# A nanobody against UPF0102 protein R1W00_11060

The starting design is a nanobody (VHH) that uses all three CDR loops and part of its framework to sit against a helix, with neighboring loops and strand, of UPF0102 protein R1W00_11060 from Rhodobacterales. All structures and changes in binding described here are computed, not measured.

Target sequence: MKSRGQHAHYGGLAAEDIVARDYAARGYEVLEHRWRGQGGEIDLIVQNAETVAFVEVKRSKSFARAATHLSPAQTRRLFAAASEYVGRLPTGQLTPMRFDVALVDQAGQIQIIENALGT

Starting design: QLQLQESGPGLVKPSETLSLTCTVSGGSIGSINYIEGWIRQPPGKGLEWIGHILGGEIPFYEPSLENRVTISVDTSKNQFSLKLSSVTAADTAVYYCARTDEVLGSKHRGQGTLVTVSS

The predicted pose of the binder on its target:
Amino acid sequence: MKSRGQHAHYGGLAAEDIVARDYAARGYEVLEHRWRGQGGEIDLIVQNAETVAFVEVKRSKSFARAATHLSPAQTRRLFAAASEYVGRLPTGQLTPMRFDVALVDQAGQIQIIENALGT
Amino acid sequence: QLQLQESGPGLVKPSETLSLTCTVSGGSIGSINYIEGWIRQPPGKGLEWIGHILGGEIPFYEPSLENRVTISVDTSKNQFSLKLSSVTAADTAVYYCARTDEVLGSKHRGQGTLVTVSS
Repeated sequence: MKSRGQHAHYGGLAAEDIVARDYAARGYEVLEHRWRGQGGEIDLIVQNAETVAFVEVKRSKSFARAATHLSPAQTRRLFAAASEYVGRLPTGQLTPMRFDVALVDQAGQIQIIENALGT
Repeated sequence: QLQLQESGPGLVKPSETLSLTCTVSGGSIGSINYIEGWIRQPPGKGLEWIGHILGGEIPFYEPSLENRVTISVDTSKNQFSLKLSSVTAADTAVYYCARTDEVLGSKHRGQGTLVTVSS
């Protein structure tokens, strides 16, 4: 049974699905989609040969108006969830990791900001 | 330069508690974006994550060890510690302390200290 209006989609896809396809086209393997830890949720976890990237997907009417920074609370939740996730990996906190923000506008256009939490 | 040095007894008797301290120089510990923790390498095996603590407050432990392990941070001494209770010969390993800055991505590891569990 179909549920109409449960969430906004871009041609039938959630924003996270569009972003995951974009990362895959760039050569990343998608490890998790909407992964839930005790400390928080991570929208997308992807990996290439160099790093594991934890991705926050943000929806905006336009990229010119999109916030490129996470709030302190969002950042704390993301760090807690990522710290939990890397513990599942053999090298724990030594695992190369990166935090990205993926912006999606109403037309489904994507802008990926790598290392969005780093200075 | 940030440096990490493990210290503690190199020999522990079965059923007792393994206790190690990591002393950090050239930088601080316990900040919200730091992960301090422990990894070990048993003889002839790869690295095994033990656990880490985020922001000096939120611990994450390897599930098979979680009922025996405690990681603590003492910011006044710039030290963090590992206690692993009820040890057996399987706990013989080189133990490394590590600190990761999640914002900068920098990772530092100590030189390692061998702990042997033997009567």

Numbering is sequential along each chain, with no antibody scheme. The binder's I32, N33, L54 and F60 lie along the target helix that carries R76, F79, A80, S83 and E84. Binder I35, I39, W49, H52, A98, T100 and K107 gather around the target loop holding Q93 and L94, while binder E102 and V103 reach target F79. Each mutant is compared with the reference, the best design so far.

## A98->V

What does A98->V do at the base of CDR3? It is predicted to destabilize the complex greatly. Alanine rests against target Q93 and L94, whereas the valine mutant cannot be placed reliably on the target. A side chain that branches so near the backbone may crowd this spot.

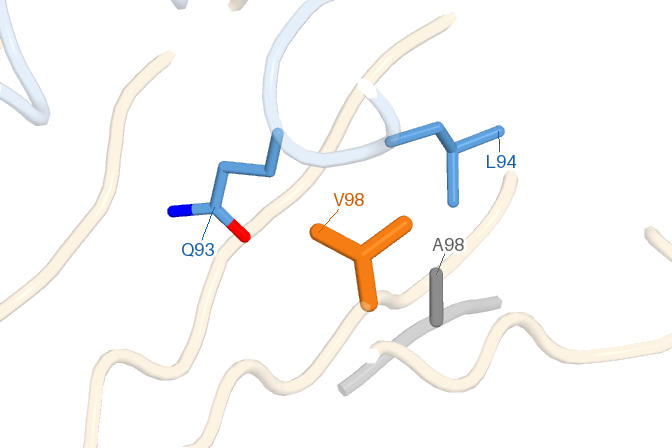
A98->V, with the old side chain in gray, the new one in orange, and target Q93 and L94 in blue. Each close-up shows one of several predicted models, with close polar atoms joined by dashes; the text goes by what most predictions agree on, which may be fewer bonds.

## L104->D

How does L104->D in CDR3 fare? Predicted stability is about the same. Neither leucine nor aspartate keeps a consistent contact with the target, which probably explains why such different chemistry is tolerated.

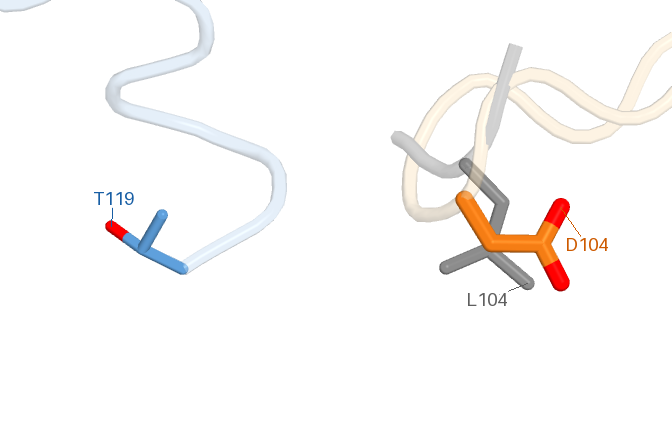
L104->D, shown with target T119.

## I32->R

What follows from I32->R in CDR1? Strong destabilization is predicted. Isoleucine leans on target R76, and the mutant has no dependable binding arrangement. Repulsion between the two arginines is a plausible cause.

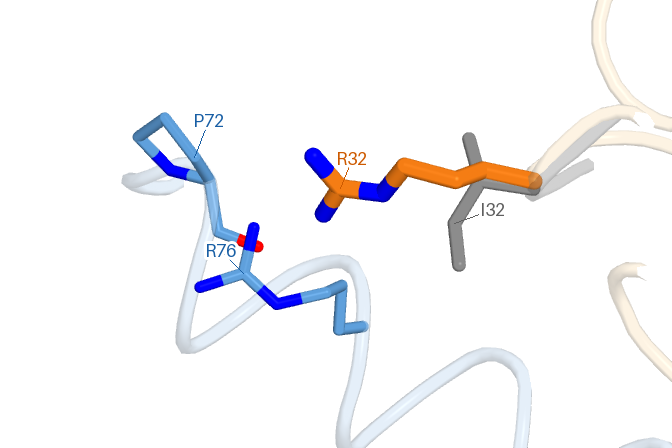
I32->R laid onto the reference pose, with target P72 and R76.

## G37->R

How does the complex respond to G37->R in CDR1? It is predicted to be far less stable. Glycine only grazes target Q93, and with arginine the model settles on no clear placement. The target loop may need the room that glycine leaves.

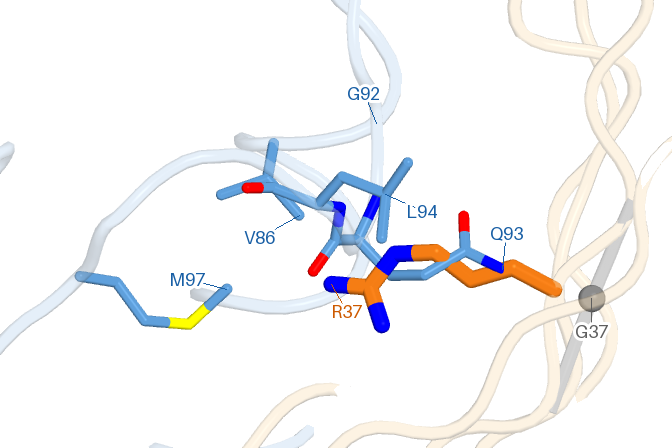
G37->R overlaid on the reference pose, with target V86, G92, Q93, L94 and M97.

## L54->I

What comes of L54->I in CDR2? The swap is predicted to destabilize the complex severely. Leucine lies against target F79 and A80, but its isomer yields no trustworthy pose. Since both are hydrophobic and equal in size, shape is the likely difference.

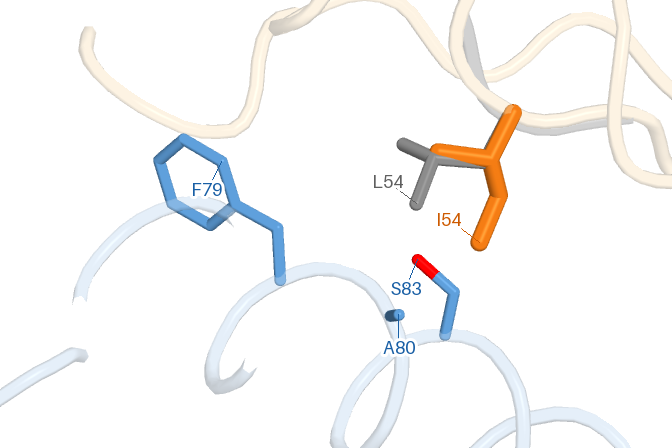
L54->I laid onto the reference pose, with target F79, A80 and S83.

## I32->F

What is the effect of I32->F in CDR1? The modelled complex is about as stable as before. Isoleucine's contact with target R76 gives way to one between phenylalanine and target F79, so one nonpolar contact may substitute for another. The starting design remains the reference.

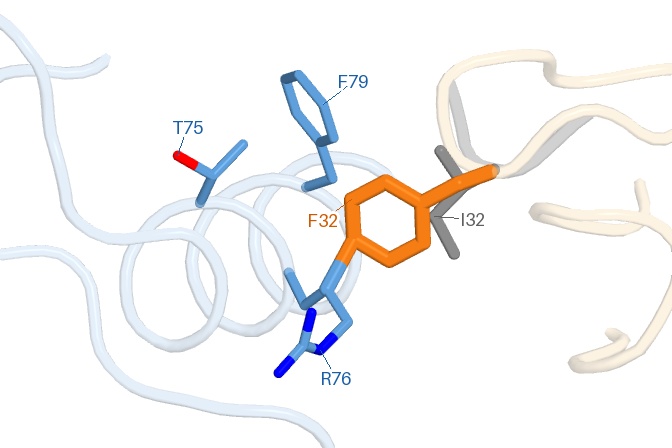
I32->F beside target T75, R76 and F79.

## K107->S

Where does K107->S in CDR3 leave the design? This mutation is predicted to stabilize the complex and is carried into the new reference. Lysine stretches along target L94, T95 and P96. Serine keeps the L94 contact and hydrogen-bonds to the backbone of target Q93.

The bonding around target Q93 also shifts: it loses hydrogen bonds to binder W49 and H52 and gains them to the backbones of binder I35, G37 and A98. The shorter side chain may let the target loop seat more snugly.

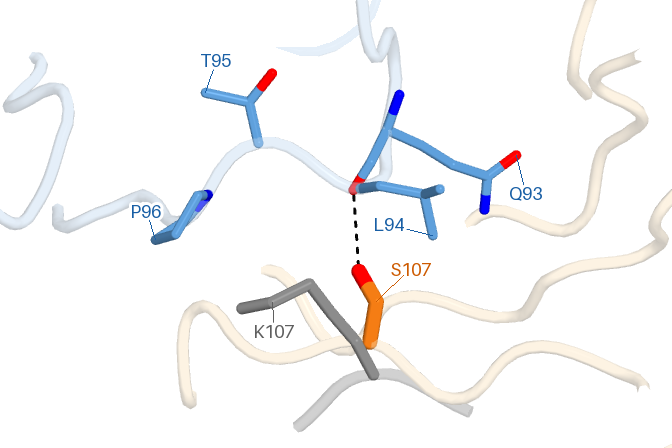
K107->S with target Q93, L94, T95 and P96.

## E102->L

What happens when E102->L is added in CDR3? The complex is predicted to be stabilized, and the reference becomes K107->S + E102->L. Glutamate contacts target F79, M97 and F99 and hydrogen-bonds to target S83. Leucine keeps only the two phenylalanines, and binder V103 loosens its contact with target F79. Removing a charge from this nonpolar patch probably outweighs the lost contacts, because a carboxylate is costly to strip of water.

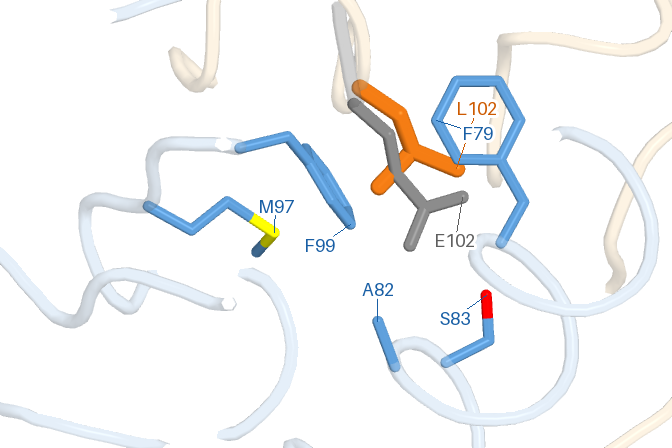
E102->L among target F79, A82, S83, M97 and F99.

## I35->Y

How does I35->Y in CDR1 compare? A large destabilization is predicted. Isoleucine holds target Q93 through both side-chain contact and a backbone hydrogen bond, while tyrosine meets target M97 instead. Binder H52 loses its packing against Q93, binder T100 a hydrogen bond to it, and binder G105 its backbone bond to M97. The bulky ring appears to disturb the whole neighborhood.

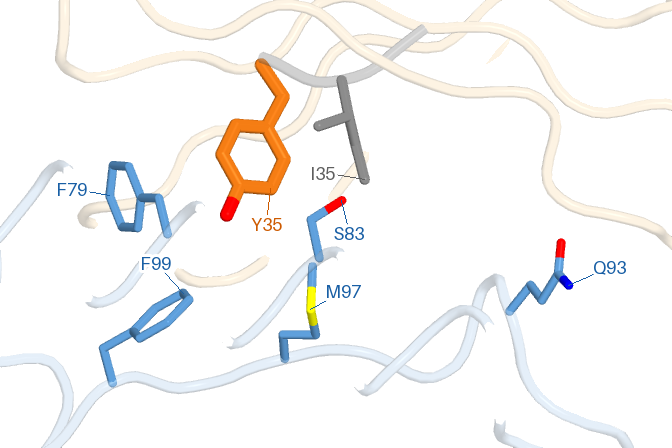
I35->Y with target F79, S83, Q93, M97 and F99.

## V103->I

What does V103->I bring to CDR3? Predicted stability hardly moves. Both residues merely brush target F79, N115, L117 and G118, so the extra carbon seems to find little to hold.

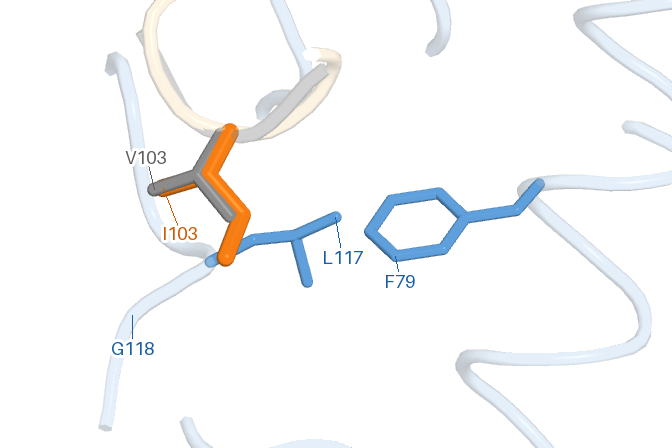
V103->I near target F79, L117 and G118.

## E36->N

What results from E36->N in CDR1? The mutation is predicted to be roughly neutral. Either residue makes only glancing contact with target Q93, suggesting that the charge matters little here. Binder V103 regains its contact with target F79, to no evident benefit.

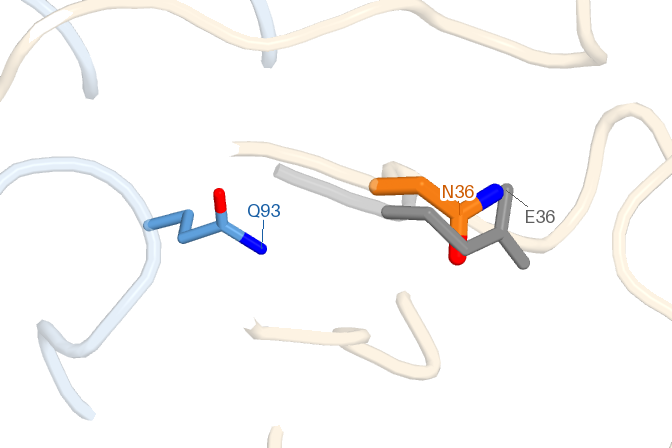
E36->N beside target Q93.

## G105->V

How does G105->V in CDR3 turn out? It is predicted to destabilize the complex. Glycine's backbone hydrogen-bonds to the backbone of target M97, and valine replaces that bond with packing against the same residue. Binder S107 loses target L94, although binder V103 gains target F79. The branched side chain may push CDR3 out of position.

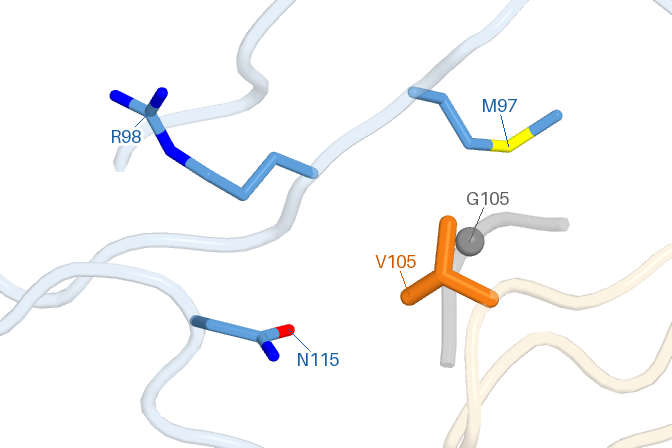
G105->V with target M97, R98 and N115.

## L54->D

What does L54->D do in CDR2? The prediction is a greatly destabilized complex. Leucine's contacts with target F79 and A80 disappear, and aspartate lies against target S83. New contacts from binder I35 to S83 and binder V103 to F79 do not compensate. Together with the isoleucine mutant, this suggests that the helix favors both leucine's shape and its nonpolar character.

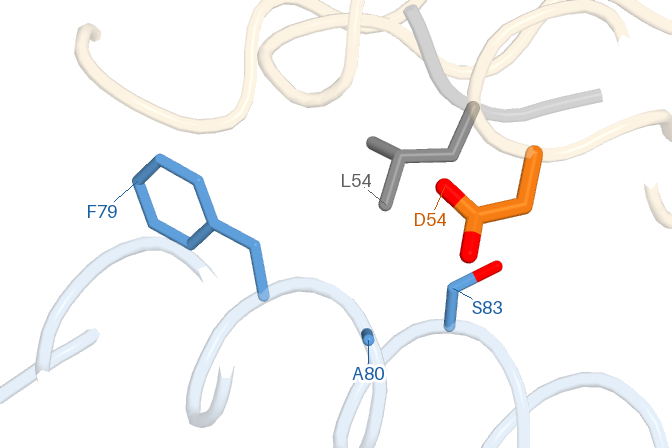
L54->D beside target F79, A80 and S83.

## N33->Y

How does N33->Y in CDR1 affect the complex? Computed stability is essentially unchanged. Asparagine and tyrosine both rest on target F79, and the larger ring finds no additional partner.

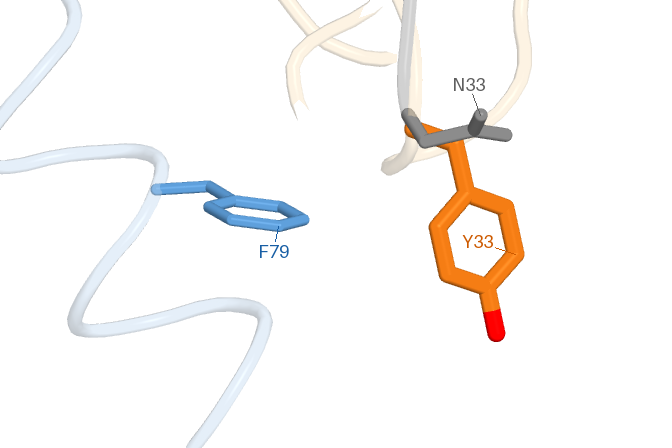
N33->Y next to target F79.

## S106->Q

What comes of S106->Q in CDR3? The mutant is predicted to be about as stable as the reference. Neither residue engages the target consistently. Elsewhere, binder L47 and V103 gain contacts with target T91 and F79, respectively, while binder G105 loses its bond to target M97 and binder S107 its contact with target L94. These shifts may offset one another.

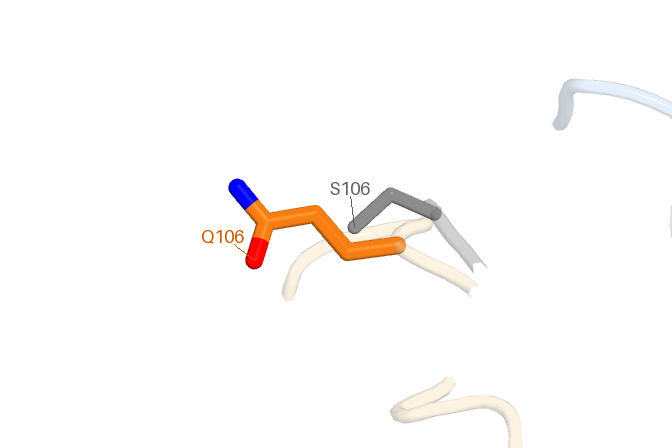
S106->Q, with no target residue close enough to draw.

## G105->Y

What follows from G105->Y in CDR3? Destabilization is predicted. Tyrosine spreads over target M97, R98 and N115, and binder V103 gains target F79, but glycine's backbone bond to M97 is gone. As with valine, accommodating a projecting side chain may cost more than the added contacts return.

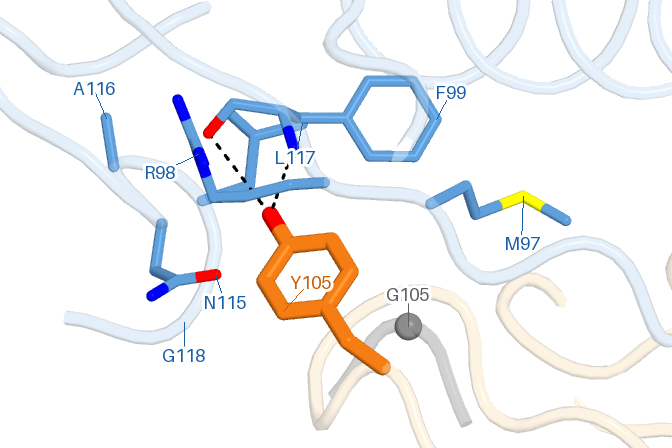
G105->Y with target M97, R98, F99 and N115 through G118.

## G105->P

How does G105->P fare at the same position? It leaves predicted stability about level. Proline has no amide hydrogen to donate, lacks the bond to target M97, and only skims that residue and target N115. Binder S107 loses target L94, binder V103 gains target F79, and the backbone of binder L104 forms a hydrogen bond to N115.

Losing the M97 bond therefore cannot by itself explain the valine and tyrosine outcomes. Proline's compact ring or the new bond may compensate.

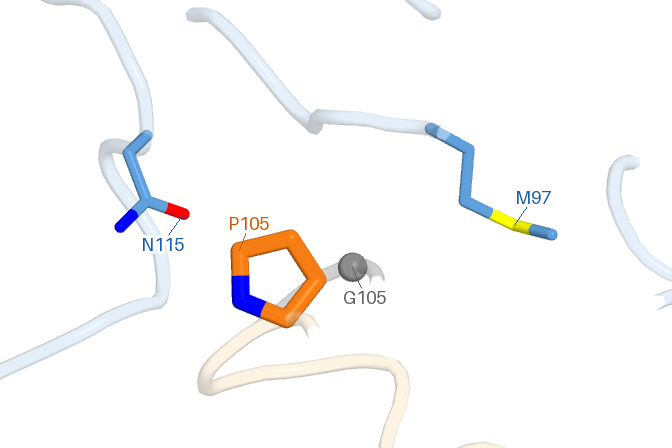
G105->P near target M97 and N115.

## A98->Y

What is the effect of A98->Y at the base of CDR3? It is predicted to destabilize the complex sharply. Like alanine in the reference, tyrosine touches and hydrogen-bonds to target Q93, and binder W49 now contacts Q93 too. However, binder I35 and G37 lose their backbone bonds to that glutamine, and I35 also loses its packing. The ring probably displaces Q93 from its seat.

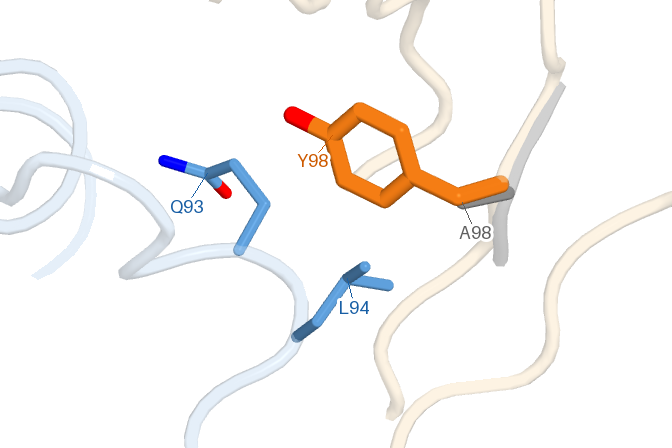
A98->Y with target Q93 and L94.

## A98->I

How does A98->I compare with the reference? The complex is predicted to be destabilized. Isoleucine contacts target Q93 and L94 but lacks alanine's backbone bond to Q93. Binder S107 loses L94, while binder V103 gains target F79. Crowding could account for valine, tyrosine and isoleucine alike, though the contacts do not explain why isoleucine costs less than the smaller valine, which is compared with an earlier reference.

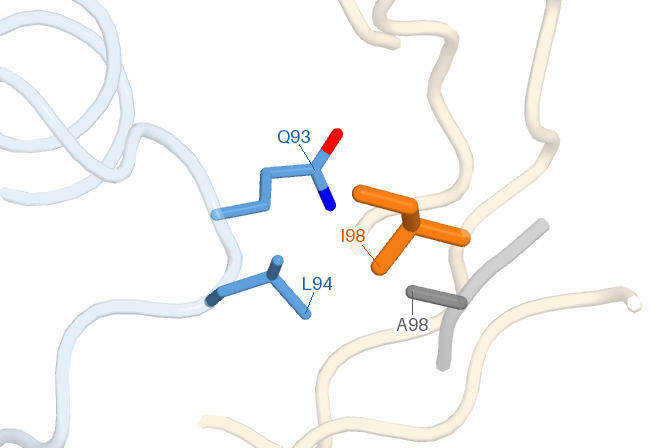
A98->I beside target Q93 and L94.

## K107->S + E102->L

The best design of the series carries K107->S + E102->L, which together are predicted to stabilize the complex greatly relative to the start. Its interface is modelled with confidence.

Final design: QLQLQESGPGLVKPSETLSLTCTVSGGSIGSINYIEGWIRQPPGKGLEWIGHILGGEIPFYEPSLENRVTISVDTSKNQFSLKLSSVTAADTAVYYCARTDLVLGSSHRGQGTLVTVSS

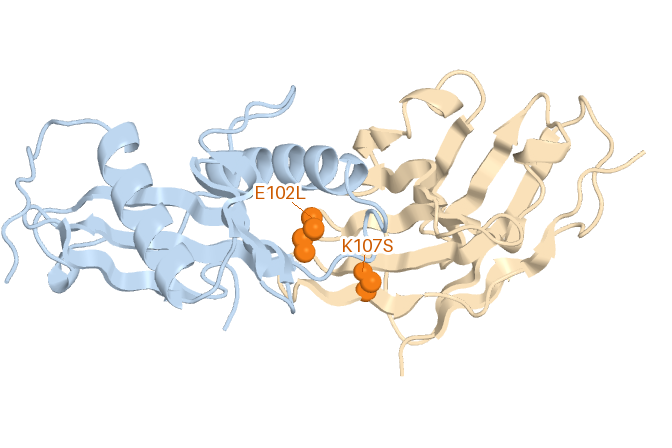
The whole final complex, with the target in pale blue, the binder in pale orange, and the side chains from K107->S + E102->L as orange spheres.

## What this target wants from a binder

The predictions favor a close fit around target Q93 and L94. The backbones of binder I35, G37 and A98 hydrogen-bond to Q93, binder T100 and S107 bond to its backbone, and binder I39, S107 and R109 lie against L94. The preferred residues are isoleucine at 35, glycine at 37, alanine at 98 and a small, polar serine at 107.

Around target F79, A80 and F99, they favor well-shaped nonpolar side chains, with leucine at binder positions 54 and 102. Binder W49, H52 and F60 also meet the target helix, but no mutant tests them.

The changes to avoid, according to the predictions, are added bulk at binder positions 35, 37 and 98, arginine at 32, acidic residues at 54 or 102, isoleucine at 54, and valine or tyrosine at 105, where glycine or proline fits. Positions 33, 36, 103, 104 and 106 tolerate the mutations tried, with no predicted gain.